User: The target is an AraC family transcriptional regulator from Bacteroidales, possibly just one domain: MDNGLTRDRTAEMIGTNRTYLSRVINEKTGMSFVNYLNSYRIEKALEILSDTDDDTPLKAIGPAVGFSSMSTFYKLFQEKVGMTPTKYRQKIIEISKNDNLTKSA

The starting binder is this nanobody: QVQLVESGGGLVQPGGSLRLSCAASGSSSSFIRWGWYRQAPGEQRESVASMRSSGRIRYADSVKGRFTISRDNAKNTVALQMNSLKPEDTAVYYCHAADIIGFKLQHYWGQGTQVTVSS

Predicted starting complex, target first:
Amino acid sequence: MDNGLTRDRTAEMIGTNRTYLSRVINEKTGMSFVNYLNSYRIEKALEILSDTDDDTPLKAIGPAVGFSSMSTFYKLFQEKVGMTPTKYRQKIIEISKNDNLTKSA
Amino acid sequence: QVQLVESGGGLVQPGGSLRLSCAASGSSSSFIRWGWYRQAPGEQRESVASMRSSGRIRYADSVKGRFTISRDNAKNTVALQMNSLKPEDTAVYYCHAADIIGFKLQHYWGQGTQVTVSS
């Protein structure tokens, strides 16, 4: 039984078993360990950026979700989400102001 | 095919209590956020309470100390306990949930349940 936080913690704590974790992740998801980890980190960044009540500064979001480099964070976010973190947050704020929350489809 | 269904709304006297419940159905296992919003006639919809998957909870200032959001993971439901109700709490209350699918934020809304606080 494996939760997302448990997998991240296990990989961080065990370090030396990275090869084993890479194999399991690749077998279950078709992704490299690094790609899987970065996908999870980008999802966590999306959680923060999508919350209009969360005022975490943009410069703090990358480190908070595990990136050591802001340029890497921005590059991967753009690659996976299709826009920069800055533009994403601006868009969420603009939607919140203009639409006042629409019905789900 | 996630669907949110609210229940527990109704007419209550000032000072009374109501408990709203929202049940999620469909294949979604877990949301990153649950919330309650309300909209009174002629007003913009406003956030009342929210809960993140981390357990972080936020309330609107107008309801702090009177309303409590809670979650029952076993039943996949979220509830809003509303105590010390006032006429200004009269509104349609909407359940909200969000999830991230394919790096996109997906929002789900219930149809709303009416709460009326009147003598």

Where do they meet?

Advisor: The site centers on a target helix bearing S39, I42, E43, L46, E47 and S50, with K80 and V81 nearby and an acidic loop from D51 to D54. Numbered sequentially, the binder sets I32 of CDR1 against that helix, along with I100, F103 and L105 of CDR3, while R52 of CDR2 pairs with the target's D51. All structures and binding changes here are predictions, not measurements. Each candidate carries binder mutations made on the template, the best design so far.

User: Would R33K be worth keeping?

Advisor: Yes, predicted binding improves greatly, and this candidate becomes the template. In CDR1, R33 has no stable contact, and K33 only grazes the target's L101. The pose shifts, however: binder R52 gains a hydrogen bond to the target's S50 backbone, and binder R56 a salt bridge to D51. The smaller lysine may let these neighbors settle against the acidic loop.

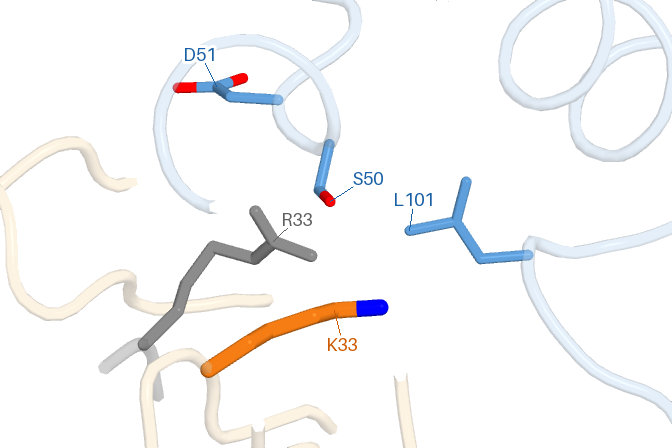
R33K near the target's S50, D51 and L101, with the old side chain gray, the new one orange and target residues blue. Each close-up shows one of several predicted models, with close polar atoms joined by dashes; the description keeps to bonds found in a majority of the models.

User: Does binding rise after S54Y?

Advisor: No, it is predicted to fall. S54 in CDR2 makes no lasting contact, whereas tyrosine lies against the target's E47 and hydrogen-bonds to D51. The binder also moves, so fitting the ring may disturb a better arrangement.

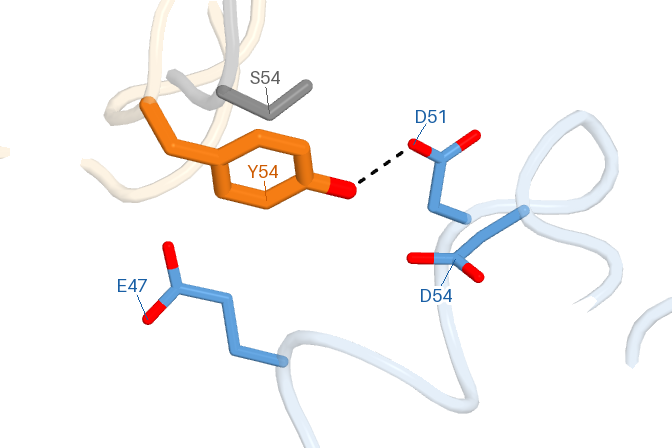
S54Y with the target's E47, D51 and D54.

User: Can L105S be regarded as beneficial?

Advisor: No, it is predicted to be strongly detrimental. Leucine in CDR3 lightly brushes the target's S50, Y88 and I92. With serine, no reliable pose emerges, which suggests that this nonpolar bulk matters more than its light contacts imply.

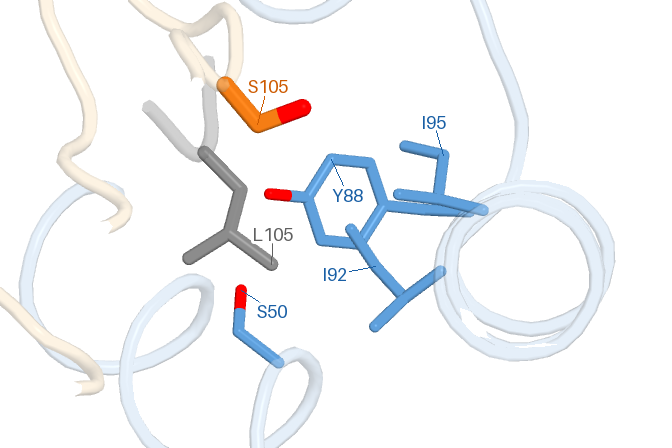
L105S with the target's S50, Y88, I92 and I95.

User: Would F103Y bind any differently from the template?

Advisor: Yes, more weakly in the prediction. F103 rests on the target's S39, I42, E43, L46 and K80. Tyrosine keeps these, reaches V81 and hydrogen-bonds to S39 in a shifted pose. That bond may not repay the cost of fitting a hydroxyl into a partly hydrophobic patch.

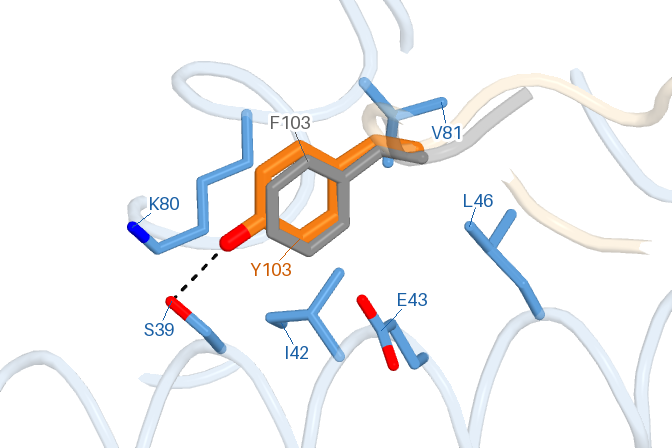
F103Y among the target's S39, I42, E43, L46, K80 and V81.

User: Is L105N worth adopting?

Advisor: No, predicted binding declines sharply. Asparagine replaces leucine's light contacts with hydrogen bonds to the target's S50 and Y88, and the pose changes. Since it is close to leucine in size, this position probably needs nonpolar character.

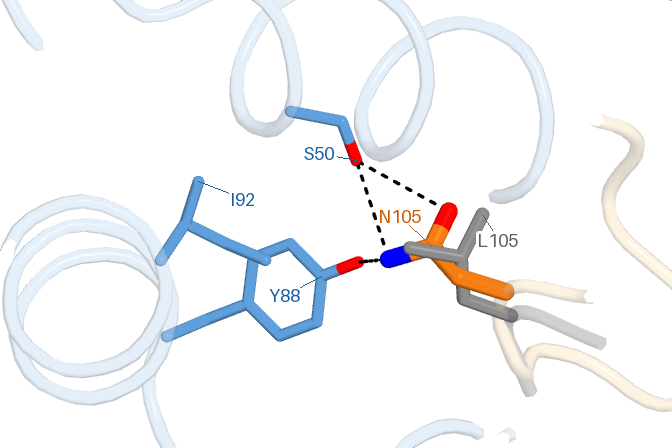
L105N with the target's S50, Y88 and I92.

User: Does I32F raise binding?

Advisor: Yes, computed binding rises, making this the template. Both side chains lean on the target's E47, though a flat ring may cover its carbon chain better. As the pose adjusts, binder R52 gains a salt bridge to the target's D53 but loses its S50 hydrogen bond and its packing against D51, and binder R56 stops resting on D53. The gain may therefore not be purely local.

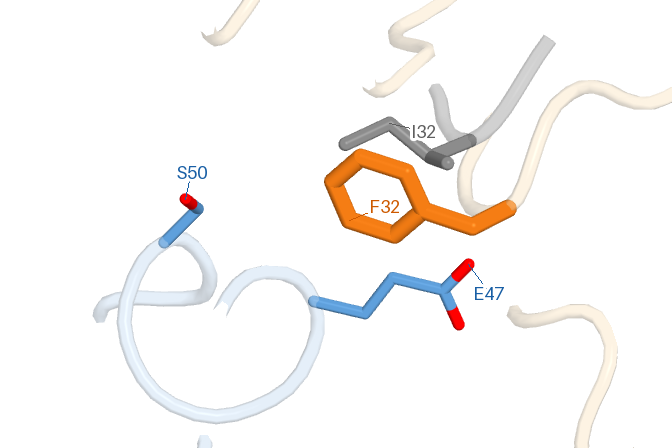
I32F with the target's E47 and S50.

User: Is S30R beneficial?

Advisor: No, it is predicted to be detrimental. Neither residue holds a contact with the target from this CDR1 position. The pose moves, but the contacts don't explain the loss.

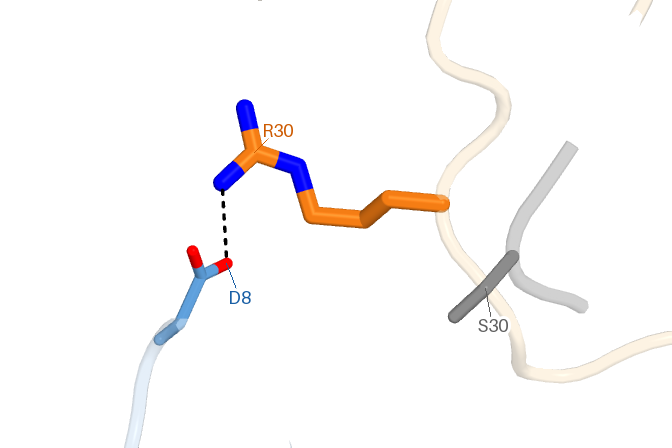
S30R with the target's D8.

User: Would S53R change how strongly the binder holds on?

Advisor: No, predicted binding is essentially the same, so serine stays. S53 in CDR2 just skims the target's E47. Arginine, in a shifted pose, forms a salt bridge with E47 but also approaches the target's positive K44, so attraction and repulsion may cancel.

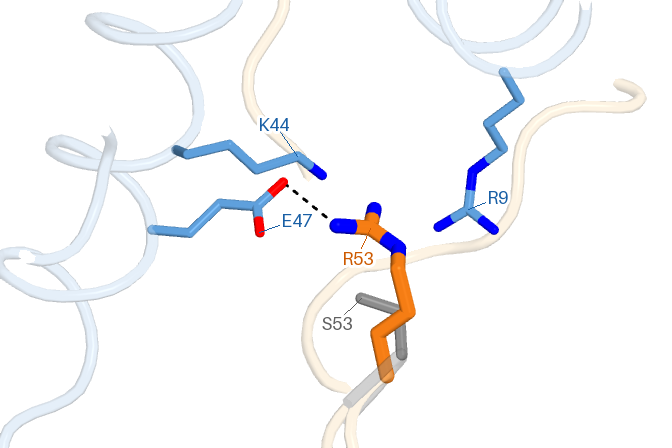
S53R with the target's R9, K44 and E47.

User: Would R58K be worth keeping?

Advisor: Not especially; predicted binding barely changes, and it is set aside. R58 in CDR2 lies against the target's D53, and lysine adds a salt bridge there. The accompanying shift brings binder R45 near the target's like-charged K103, possibly offsetting that bridge.

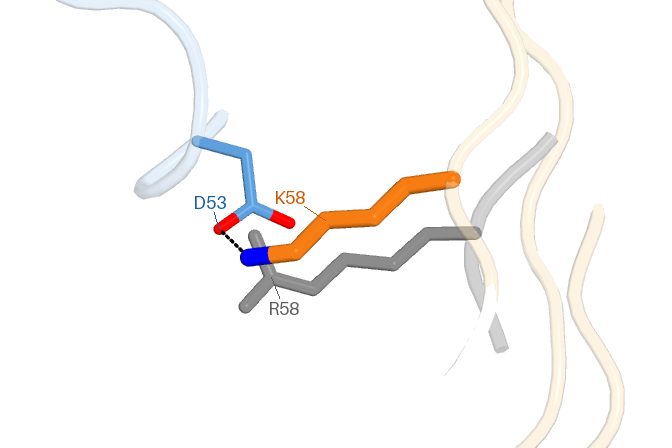
R58K with the target's D53.

User: Does binding rise with R58N?

Advisor: No, it stays flat in the prediction, and the template is unchanged. Asparagine only grazes the target's D53, where arginine rests against it. Neither length nor positive charge seems necessary here.

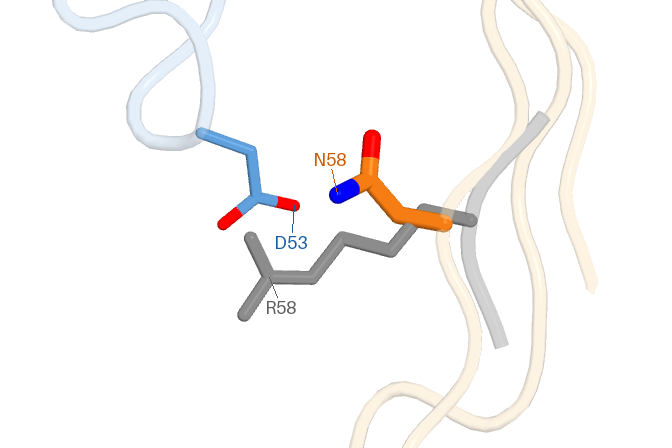
R58N with the target's D53.

User: Can F103W be counted as beneficial?

Advisor: No, the prediction has it as detrimental. Tryptophan keeps phenylalanine's contacts in this template, the target's S39, I42, L46 and K80, and adds E43. As with tyrosine, a larger, more polar ring touches more yet seems to fit less well.

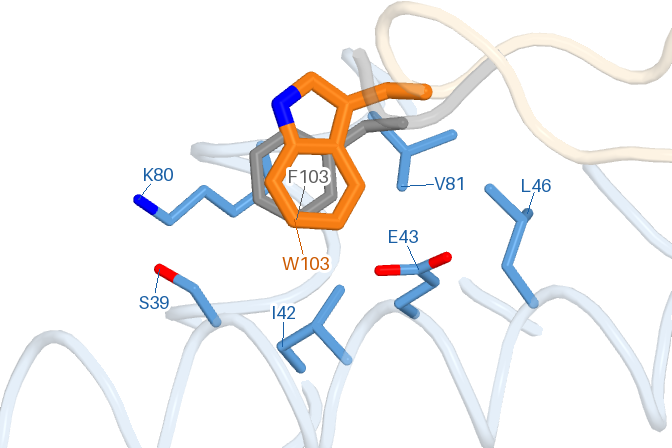
F103W among the target's S39, I42, E43, L46, K80 and V81.

User: Would R52Y+F103W bind any differently?

Advisor: Yes, far more weakly, as modelled. Y52 touches and hydrogen-bonds to the target's D51, but arginine's salt bridges to D51 and D53 are gone. In the shifted pose, W103 gains the target's E43 and loses L46. The drop exceeds that for F103W alone, suggesting that R52's charge matters, although R52Y is not tested by itself.

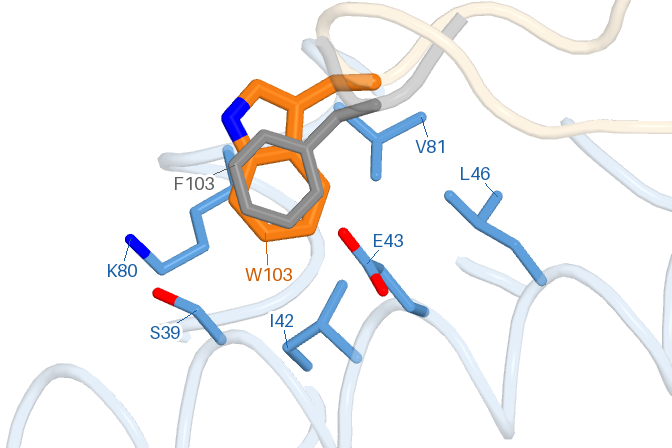
F103W, from the R52Y+F103W candidate, with the target's S39, I42, E43, L46, K80 and V81.

User: If F103V were adopted, would it be worth keeping?

Advisor: No, predicted binding declines steeply, and the binder finds no dependable pose. Valine is hydrophobic but probably too short to span the target's S39, I42, L46 and K80 as phenylalanine does.

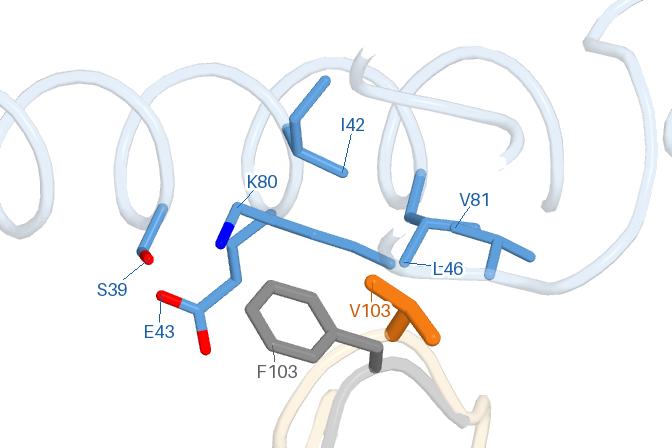
F103V laid onto the template's pose, with the target's S39, I42, E43, L46, K80 and V81.

User: Does binding go up after R56N?

Advisor: No, computed binding stays about level, so arginine remains. The pose shifts and this CDR2 position loses its salt bridge to the target's D51, with no replacement contact. That bridge may be dispensable because binder K33 and R52 also pair with D51 in the template.

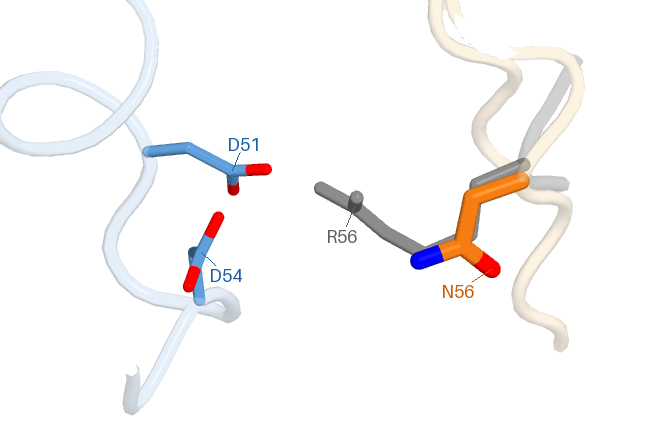
R56N with the target's D51 and D54.

User: Is K33V beneficial for engaging the target?

Advisor: No, it is predicted to be highly detrimental. In this template K33 forms a salt bridge with the target's D51; valine makes no stable contact, and the pose moves. Charge probably matters, but arginine also fares much worse here, so lysine's shape seems to count too.

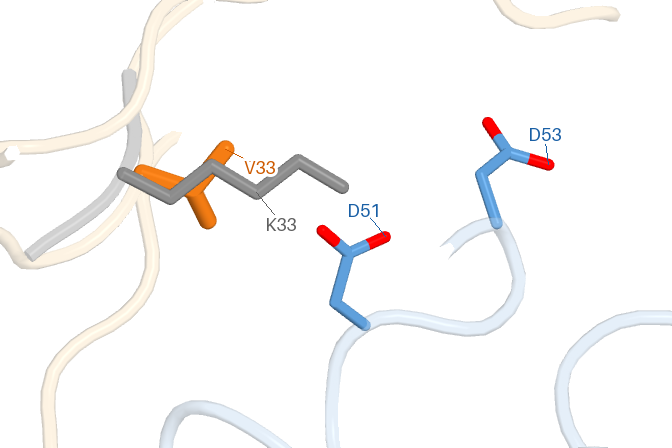
K33V with the target's D51 and D53.

User: Would R58S+H107Q bind any differently from the template?

Advisor: Yes, more strongly in the prediction, and both mutations enter the template. S58 retains only a faint touch on the target's D53. In CDR3, Q107 brushes the target's I95 and D99, where histidine has no steady contact. The pose shifts, bringing binder framework residue Q39 against the target's K103, and R45 near that same positive charge. Neither mutation is tested alone, so the credit cannot be divided.

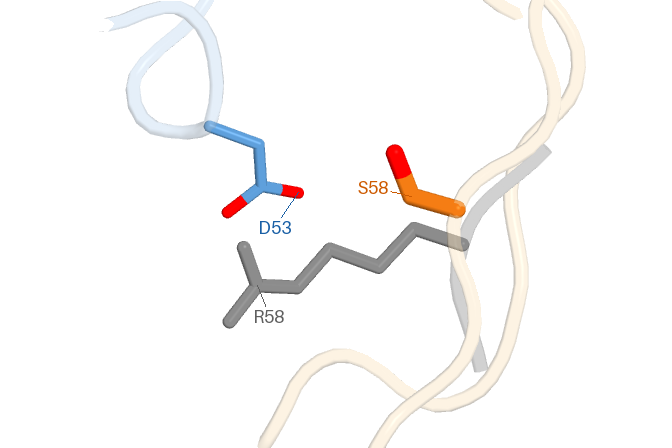
R58S, from the R58S+H107Q candidate, with the target's D53.

User: Is F32Y worth adopting?

Advisor: No, predicted binding declines. Both rings sit against the target's E47. The added hydroxyl finds no hydrogen-bond partner on the target and may be costly to shield from water, but the contacts don't settle the cause.

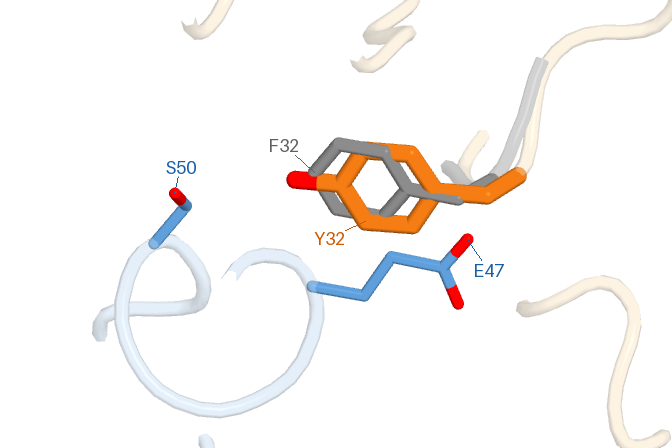
F32Y with the target's E47 and S50.

User: Which design comes out best overall?

Advisor: The one carrying I32F+R33K+R58S+H107Q, with a confidently modelled interface and far better predicted binding than the start: QVQLVESGGGLVQPGGSLRLSCAASGSSSSFFKWGWYRQAPGEQRESVASMRSSGRISYADSVKGRFTISRDNAKNTVALQMNSLKPEDTAVYYCHAADIIGFKLQQYWGQGTQVTVSS

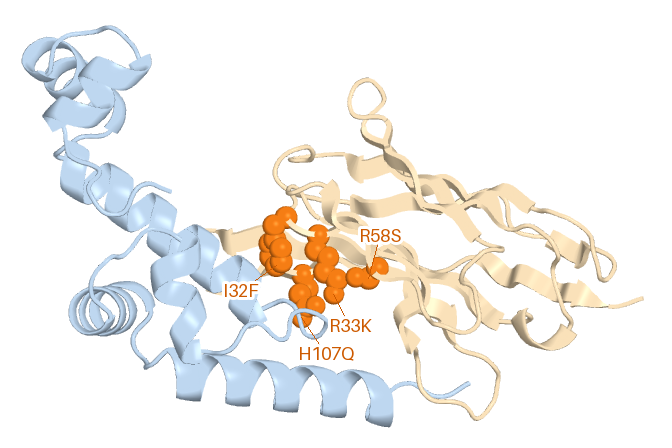
The final complex, with the target pale blue, the binder pale orange and side chains that differ from the start as orange spheres.

User: What does this target want from a binder?

Advisor: The predictions favor nonpolar side chains along the target's helix and positive ones at its acidic loop. Binder position 103 does best as phenylalanine, spanning the target's S39, I42, E43, L46 and K80, with I100 also against L46. Position 105 favors leucine by the target's S50, and position 32 phenylalanine against E47. Facing the target's D51 and D53, lysine is strongly preferred at binder position 33, and arginine probably at 52. Positions 56 and 58 are more tolerant, and S58 with Q107 is favored as a pair.

The predictions argue against polar replacements at 105, a smaller or larger residue at 103, tyrosine at 32 or 54, and arginine at 30. An extra hydrogen bond or salt bridge is not enough by itself, particularly if it displaces nonpolar contact or brings like charges together.